Researcher: The binder covers a largely helical surface on a Fic/DOC family protein from Xanthomonas, and I'd like to understand what suits that surface.

The target sequence is: MESIELGAPPFDLAYLRDLHRQLFDEVYDWAGRLRTVDIAKGTTRFCMAARIEPEAKQLLNQLNSTDLAVLSHSAQMRLIAELYGELNMIHPFREGNGRTQRLFFEHWLLLNGLTVSWKRVDAEPWIAACIAAVSCNYRPLTQLFDTCISEIEELY

The starting minibinder, 81 residues long, is: SFLDELEEEKTRSRAINLIKEFSEEYTDEEVDEMSPEELVEAIKELKEGDDEEDYSAFLDKLEDLIFDYGIDEKEVFAAFR

Predicted complex (target, then binder):
């Protein structure tokens, strides 16, 4: 997984699908393919399968047009959290959405001069923050990103 | 209930596949015979990996159980205690 190289922008749906393929090609026959069935488990309602492409294109166009450098730190964390939570509600794949999405954000943040360390956040508060984002409460996720995202200070 | 979900063949198969993919401590046969409690404990052991990729893979499997299969997060984390 750390062998998956940072690619060139744009960080669009094709980029996301390619990350899923690279992560899961030896695990799932359908690696890299968008789901074609609706997910109807539990209380969470994800994007209808027929809407994945248009919804993802719209969200990722917003992501790719965002200039993080003009935002305050707190506005950066809030916007990153909103984009992360919104992508999770699209939930484009049958499985492996979280890992794919985290790697996607690692790449996008890195090209914007930021790093993220998921290990700095405990699993239970992470899951709780993601659940809160389902109800469009992005504050818990914003707070967690403030603890685990850092600026790249020097090159080696 | 979500305990019933863990005993459903489909949810159990997902948990088993998670353990087989990311743990080298168990044979496939041992994983196939685990109780729900043993499955949760084996998933906790995946967190013992120290690098970012192992941790993100651990989170991914928790997320699949909770968001894709609808298991209540409170029940998952109660088993971790």
């Amino acid at each position: 997984m750390e062998s998956i190289e940072l690619g060139a922008p744009p960080f669009d749906l094709a980029y996301l699908r390619d990350l899923h393929r690279q992560l899961f090609d030896e695990v799932y026959d359908w690696a890299g393919r968008l789901r074609t069935v609706d997910i109807a488990k539990g209380t969470t309602r994800f994007c209808m399968a027929a809407r994945i492409e248009p919804e993802a294109k719209q969200l990722l166009n917003q992501l790719n047009s965002t200039d993080l450098a003009v935002l305050s730190h707190s506005a950066q964390m809030r916007l990153i959290a909103e984009l992360y939570g919104e992508l999770n509600m699209i939930h484009p794949f049958r499985e492996g959405n979280g890992r794919t999405q985290r790697l996607f954000f690692e790449h996008w943040l890195l090209l914007n001069g930021l790093t993220v360390s998921w290990k700095r956040v405990d699993a239970e508060p992470w899951i709780a923050a993601c659940i809160a984002a389902v109800s469009c409460n992005y504050r818990p996720l914003t707070q967690l990103f403030d603890t685990c995202i850092s600026e790249i200070e020097e090159l080696y | 209930s979500f305990l019933d979900e863990l005993e459903e063949e489909k949810t159990r198969s997902r948990a088993i596949n998670l353990i087989k993919e990311f743990s080298e401590e168990y044979t496939d046969e041992e994983v196939d015979e685990m109780s729900p409690e043993e499955l949760v404990e084996a998933i906790k052991e995946l967190k013992e990996g120290d690098d970012e990729e192992d941790y993100s893979a651990f989170l991914d499997k928790l997320e699949d159980l909770i968001f894709d299969y609808g298991i209540d997060e409170k029940e998952v984390f109660a088993a971790f205690r």

Modeller: The surface combines a basic patch at target Arg99 and Arg102 with a hydrophobic stretch including Trp126, Ile127 and Ile131. The binder lays its fifth helix across both, supported by its sixth. All structures and outcomes here come from prediction, with nothing measured at the bench. Each round is compared with the baseline, the best design so far.

Researcher: What happens to the binder with Lys10Arg, Asp60Asn and Asp68Glu?

Modeller: Computed binding falls sharply. Binder Asp60 starts out hydrogen-bonded to the backbone of target Gly98 and Arg99, Asp68 bonds to target His91, and Lys10 sits near the similarly charged target Lys41. The variant has no reliable placement, so its contacts are unknown. Removing an acid beside the basic patch is one plausible cause.

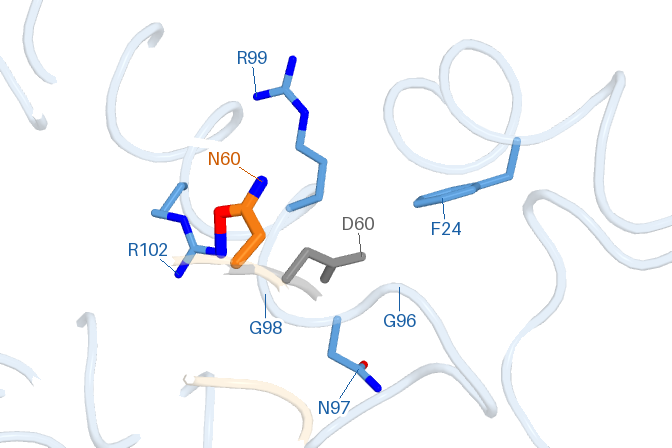
Asp60Asn near target Gly98, Arg99 and Arg102, with the old side chain gray, the new one orange and target residues blue. These views use one predicted model apiece and draw its polar contacts as dashes; the discussion ignores those that don't recur across predictions.

Researcher: How about Glu53Asp, Glu63Ala and Tyr69Phe?

Modeller: They are disfavored by the calculation. Alanine at 63 still touches target Ile127 but cannot keep glutamate's salt bridge to Arg102 or hydrogen bond to Trp126. Binder positions 53 and 69 let go of target Met1 and Lys41, respectively. The binder also shifts, which makes the cause hard to locate.

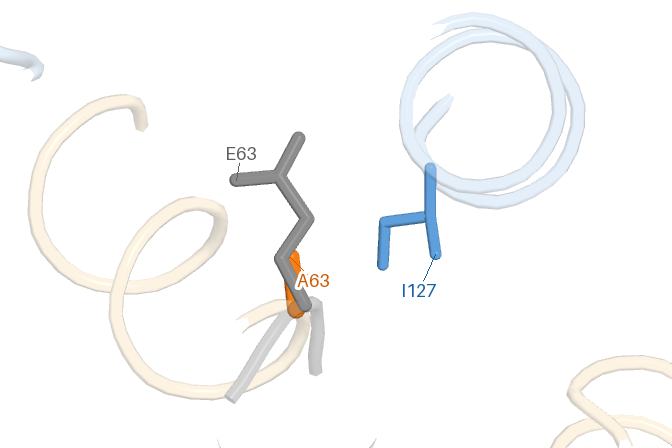
Glu63Ala beside target Ile127, with the old binder overlaid on the new pose.

Researcher: And Glu53Ile with Leu62Phe?

Modeller: Predicted binding is reduced. Binder Leu62 only grazes target Ala123, whereas phenylalanine rests against Ala123 and Ile127. However, Ile53 loses the contact with target Met1, and the binder moves, breaking the salt bridge from its Arg14 to target Glu95. Extra local packing does not guarantee a better interface.

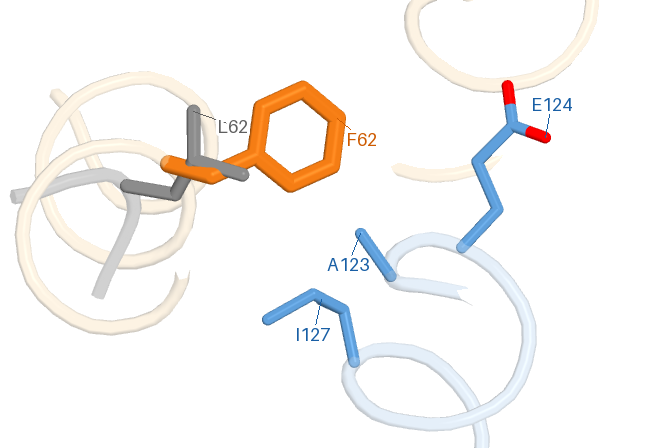
Leu62Phe near target Ala123, Glu124 and Ile127.

Researcher: What do Lys47Leu, Glu63Gln and Phe67Met do?

Modeller: Predicted binding is greatly improved, and this becomes the baseline. Binder Leu47 brushes target Ala123, where lysine had no lasting contact. Gln63 stays against target Ile127 but gives up glutamate's links to Arg102 and Trp126. Met67 keeps target Ile131 and exchanges Phe46 and Cys130 for Lys41.

The binder settles differently, with Asp60 pairing with target Arg102, Asp64 with target Lys41, and Leu62 meeting target Ile127. Flexible methionine and neutral glutamine may suit this arrangement, though no substitution can take sole credit.

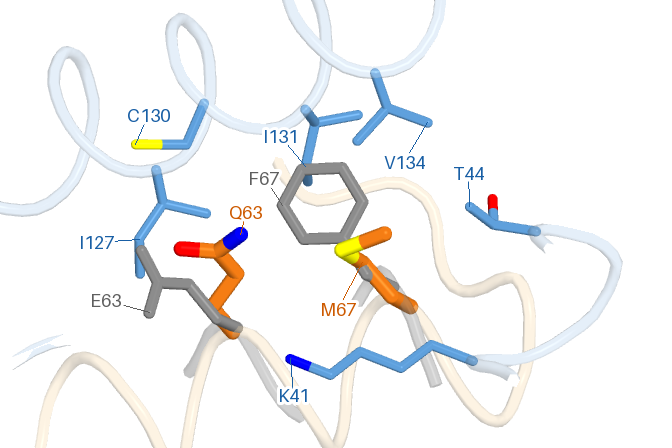
Phe67Met and Glu63Gln near target Lys41, Ile127 and Ile131, with the old binder overlaid on the new pose.

Researcher: From there, what about Glu53Trp and Tyr55Asp?

Modeller: Computed binding goes down steeply. In the baseline, binder Glu53 forms a salt bridge with target Arg99, and Tyr55 lightly touches target Ala123. Tryptophan cannot supply that charge, and aspartate replaces a broad ring with a small acid. Either could matter, but the prediction settles on no clear arrangement.

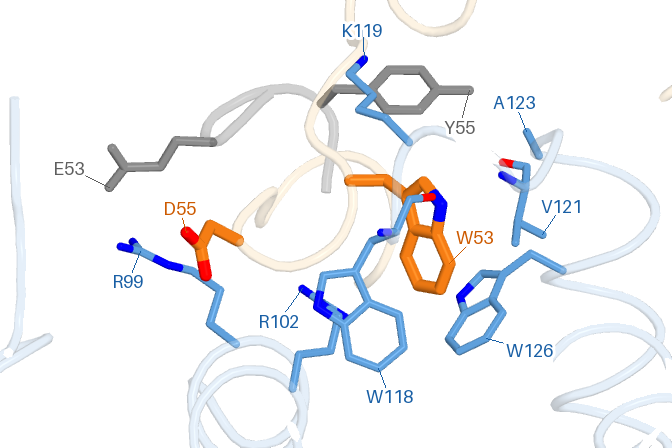
Glu53Trp and Tyr55Asp overlaid on the earlier pose, near target Arg99, Trp118 and Ala123.

Researcher: How does the round with Asp50Glu, Leu59Phe and Gln63Trp go?

Modeller: It is strongly disfavored by the calculation. Binder Asp50 has no stable partner, while Leu59 and Gln63 lie against target Ala123 and Ile127. Large rings on neighboring helical turns may crowd that surface, although the variant's position is too uncertain to confirm it.

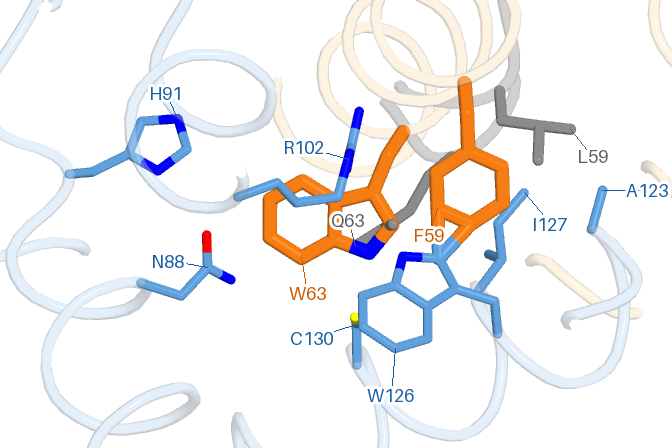
Gln63Trp and Leu59Phe near target Ala123, Trp126 and Ile127.

Researcher: What about Asp60Glu and Asp68Glu?

Modeller: Predicted binding is much reduced. Yet binder Glu60 retains the salt bridge to target Arg102 and adds a hydrogen bond to the Gly98 backbone. Glu68 bonds to the backbone of target Gly42, which aspartate only skims. These contacts don't explain the drop; perhaps the longer, more mobile acids fit less comfortably.

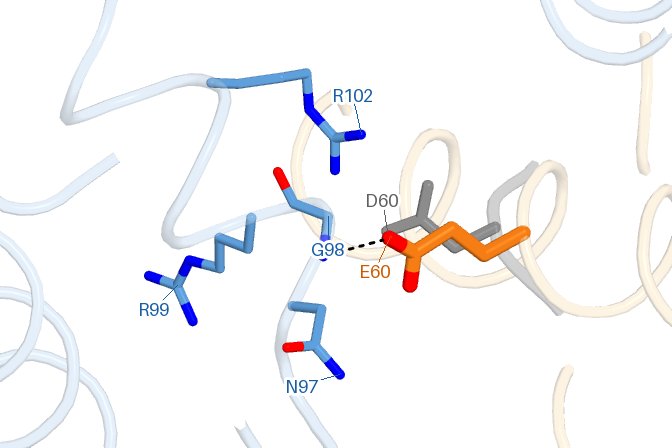
Asp60Glu near target Gly98, Arg99 and Arg102.

Researcher: Take Ser56Gln, Leu59Glu and Asp64Gln.

Modeller: Computed binding drops a long way. Binder Ser56 has only a glancing contact with target Arg102, but Leu59 sits on target Ala123 and Asp64 pairs with target Lys41. No dependable pose emerges. Putting charge on a nonpolar surface while removing it opposite a lysine could well be costly.

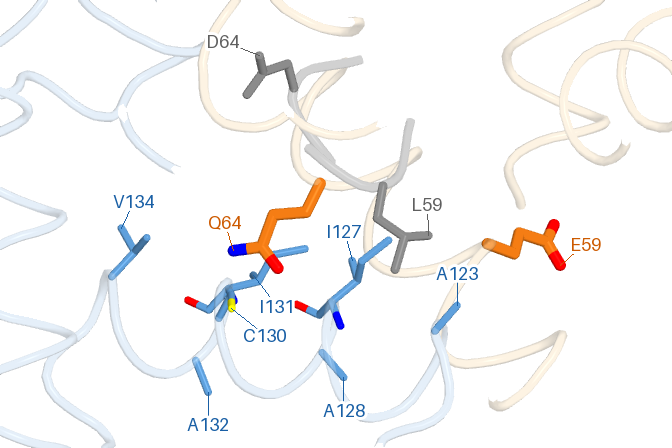
Leu59Glu and Asp64Gln overlaid on the earlier pose, with target Ala123, Ile127 and Ile131.

Researcher: And Tyr55Ile, Leu62Glu and Asp68Asn?

Modeller: The calculation heavily disfavors them. Binder Tyr55 and Asp68 make only light contacts, with target Ala123 and the loop around target Lys41, while Leu62 rests on target Ile127. The variant cannot be placed with confidence, but a glutamate facing isoleucine is a reasonable suspect, since burying an unpaired charge costs energy.

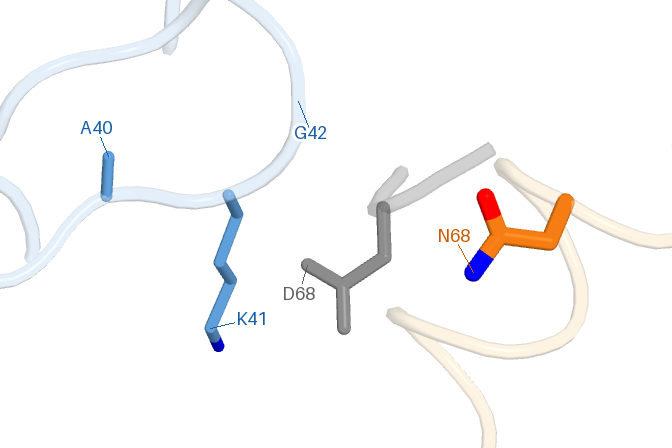
Asp68Asn overlaid on the earlier pose, beside target Ala40, Lys41 and Gly42.

Researcher: What comes of Glu52Arg, Ala57Val and Asp60Asn?

Modeller: Predicted binding is severely reduced. Binder Glu52 lies against target Lys119, while Ala57 grazes target Arg102 and Asp60 forms a salt bridge with it. The substitutions add positive charge and remove negative charge opposite basic residues. That probably hurts, though there is no trustworthy pose to inspect.

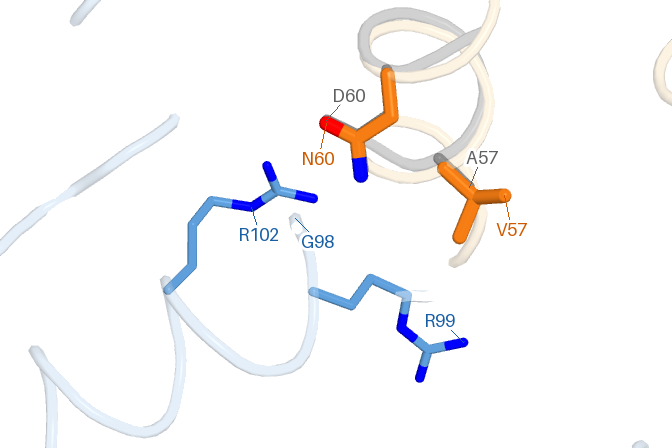
Asp60Asn and Ala57Val overlaid on the earlier pose, near target Gly98, Arg99 and Arg102.

Researcher: How do Glu52Ala, Tyr55Phe and Asp64Tyr fare?

Modeller: Computed binding goes far down, and the placement is again uncertain. Alanine shortens the side chain touching target Lys119, phenylalanine removes a hydroxyl near target Ala123, and tyrosine cannot form Asp64's salt bridge to target Lys41. Losing that acid is shared with the Asp64Gln round, though neither isolates it.

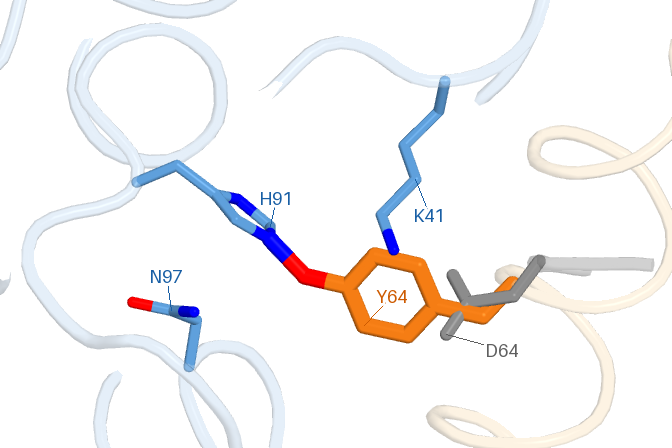
Asp64Tyr near target Lys41, His91 and Asn97.

Researcher: What about Ser56Met with Ala57Asp?

Modeller: The pair is favored by the calculation and joins the baseline. Both original side chains only brush target Arg102. Met56 now nestles against target Arg102, Trp118 and Trp126, and Asp57 forms salt bridges with target Arg99 and Arg102, although binder Glu53 loses its own to Arg99. Methionine plausibly fills space beside the aromatic rings while aspartate complements the arginines.

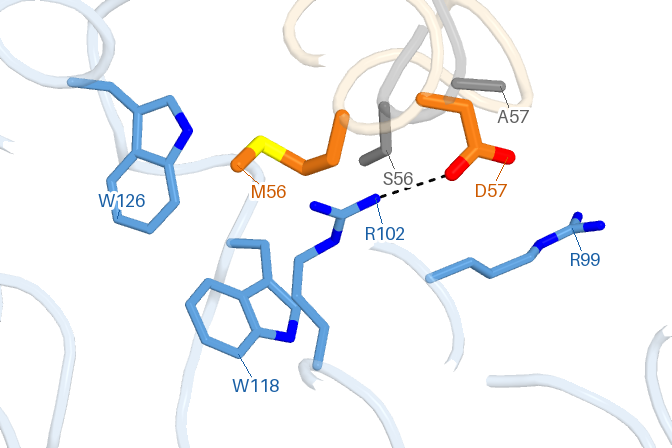
Ser56Met and Ala57Asp among target Arg99, Arg102, Trp118 and Trp126.

Researcher: And Gly49Leu, Glu52Gln and Glu53Asp?

Modeller: Computed binding goes up, so all are carried forward. Binder Glu52 was hardly touching target Lys119, but Gln52 lies against Trp118 and Lys119 and hydrogen-bonds to their backbone. Its amide can donate hydrogen bonds, which a carboxylate cannot. Asp53 gains contact with target Arg99, despite approaching the acidic Glu106, and position 49 stays unengaged. Binder Tyr55 also gains a bond to the target Val121 backbone.

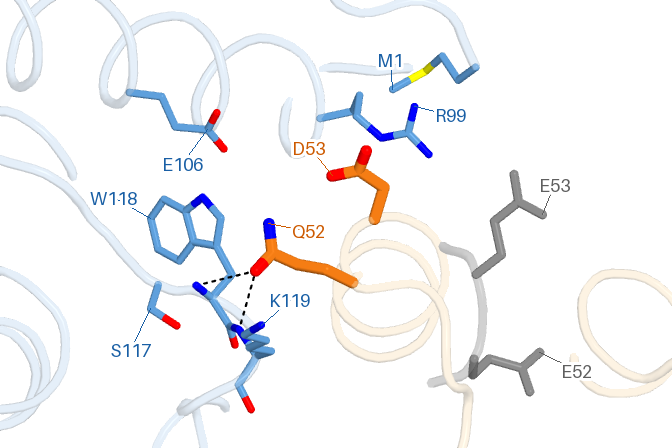
Glu52Gln and Glu53Asp near target Arg99, Glu106, Trp118 and Lys119, with the old binder overlaid on the new pose.

Researcher: What follows from Tyr55His, Asp60Ser and Leu62Tyr?

Modeller: Predicted binding is reduced by a wide margin. His55 keeps tyrosine's bond to the target Val121 backbone but loses that to Ala123, and Tyr62 meets target Ile127 as leucine does. Ser60 loses the salt bridge to target Arg102, and binder Asp57 loses its pairing with target Arg99. A weaker hold on the basic patch is a likely contributor.

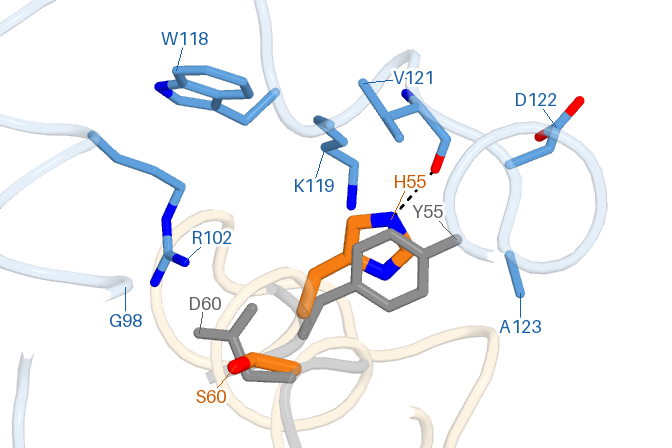
Tyr55His and Asp60Ser near target Arg102, Val121 and Ala123.

Researcher: How about Met56Leu, Asp57Ala and Phe77Asp?

Modeller: They are strongly disfavored by the calculation. Leu56 keeps target Arg102 and Trp118 but misses Val121 and Trp126, which methionine reaches. Ala57 touches target Arg99 but forfeits the salt bridges. Binder Phe77 covers target Ala123, Glu124 and Ile127, whereas aspartate there just brings like charge near Glu124. Each could contribute.

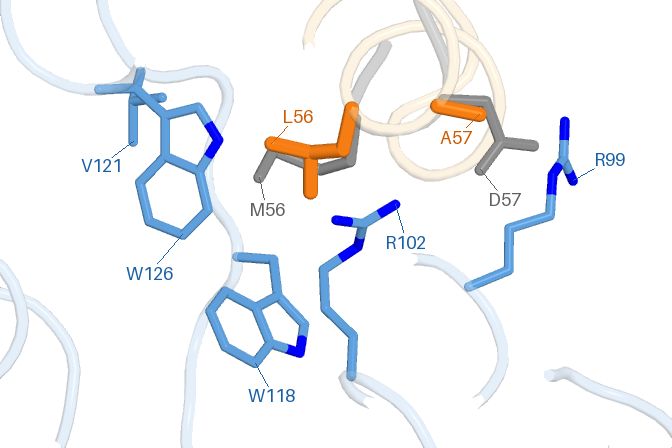
Met56Leu and Asp57Ala near target Arg99, Arg102, Trp118 and Trp126.

Researcher: And Glu25Lys with Asp53Glu?

Modeller: Predicted binding is essentially unchanged, and the baseline stays. Binder position 25 has no persistent target contact either way. Glu53 loses aspartate's packing against target Arg99 and remains near Glu106. Either acid seems acceptable, which suggests Glu53Asp was not the main source of the earlier gain.

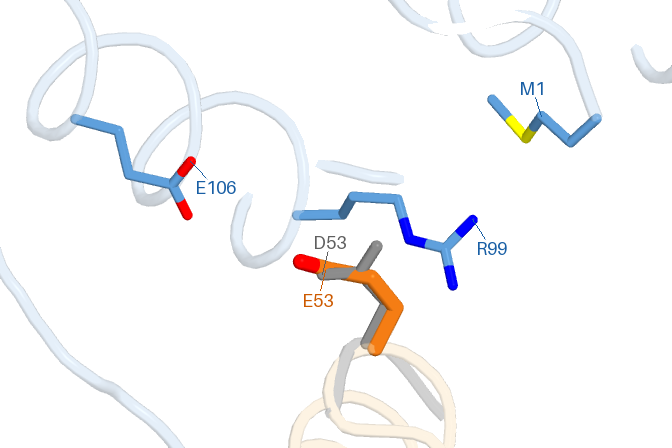
Asp53Glu near target Met1, Arg99 and Glu106.

Researcher: What do Gln52Arg, Leu59Ala and Glu73Pro give?

Modeller: Computed binding goes down. Arg52 loses glutamine's backbone bonds and only skims target Lys119. Ala59 keeps target Ala123 but, unlike leucine, falls short of Trp126. Pro73 retains little of glutamate's contact with target Ile131. The fit appears to loosen in several places.

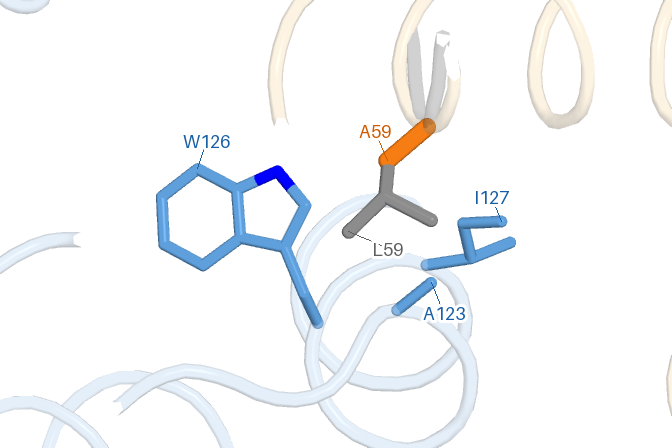
Leu59Ala near target Ala123, Trp126 and Ile127.

Researcher: What about Tyr55Trp, Glu73Lys and Arg81Phe?

Modeller: Predicted binding is sharply reduced. Trp55 still bonds to the target Val121 backbone, but its bond to Ala123 becomes simple packing. Lys73 leaves target Ile131 and grazes Ala128, and Phe81 touches target Glu124 without arginine's salt bridge. Binder Gln52 also loses its backbone bonds, perhaps because the larger ring nearby displaces it.

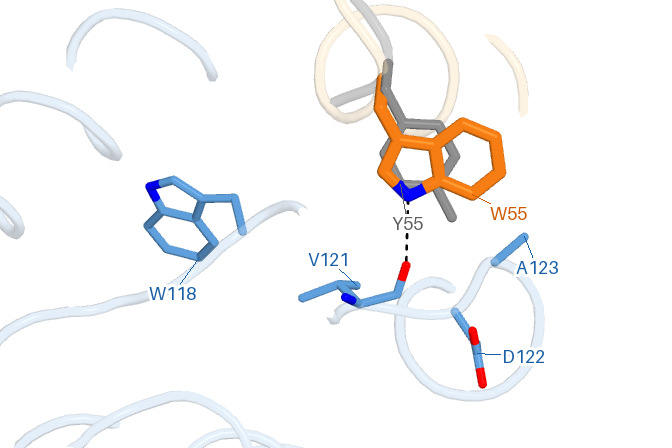
Tyr55Trp near target Trp118, Val121 and Ala123.

Researcher: Which design is best overall?

Modeller: The one carrying Lys47Leu, Glu63Gln and Phe67Met, then Ser56Met and Ala57Asp, then Gly49Leu, Glu52Gln and Glu53Asp. Its predicted binding is far better than the starting design's, and its interface is confidently modelled.

Its sequence is: SFLDELEEEKTRSRAINLIKEFSEEYTDEEVDEMSPEELVEAIKELLELDDQDDYMDFLDKLQDLIMDYGIDEKEVFAAFR

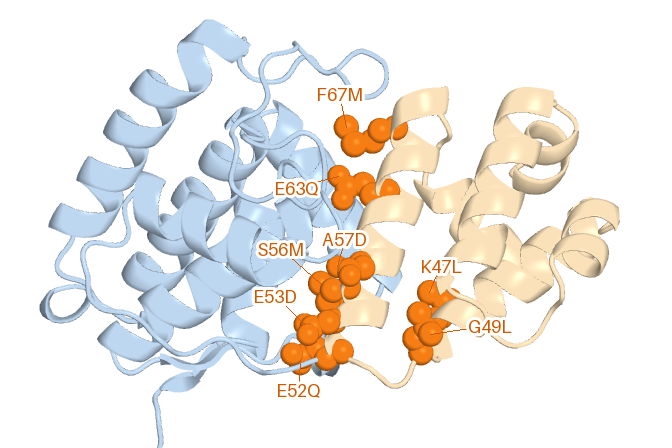
The final complex, with the target pale blue, the binder pale orange and side chains that differ from the start as orange spheres.

Researcher: So what does this target want from a binder?

Modeller: The predictions favor a helix that matches charge and shape together. Aspartates at binder positions 57 and 60 serve the target's Arg99 and Arg102 patch, and another at 64 meets target Lys41. Flexible or moderately sized nonpolar side chains, Met56, Leu59, Leu62 and Met67, follow the target surface from Trp118 through Trp126 and Ile127 to Val134, joined by neutral Gln63. Binder Gln52, Tyr55 and Asp68 hydrogen-bond to the target backbone, while Phe77 and Arg81 add packing and a salt bridge at target Glu124.

Since the substitutions come in groups, individual preferences remain inferences. The predictions argue against removing the acids at 57, 60 and 64, lengthening those at 60 and 68, placing arginine at 52 or replacing Tyr55. They also discourage charges in place of Leu59, Leu62 or Phe77, and bulky rings at 59, 62 or 63.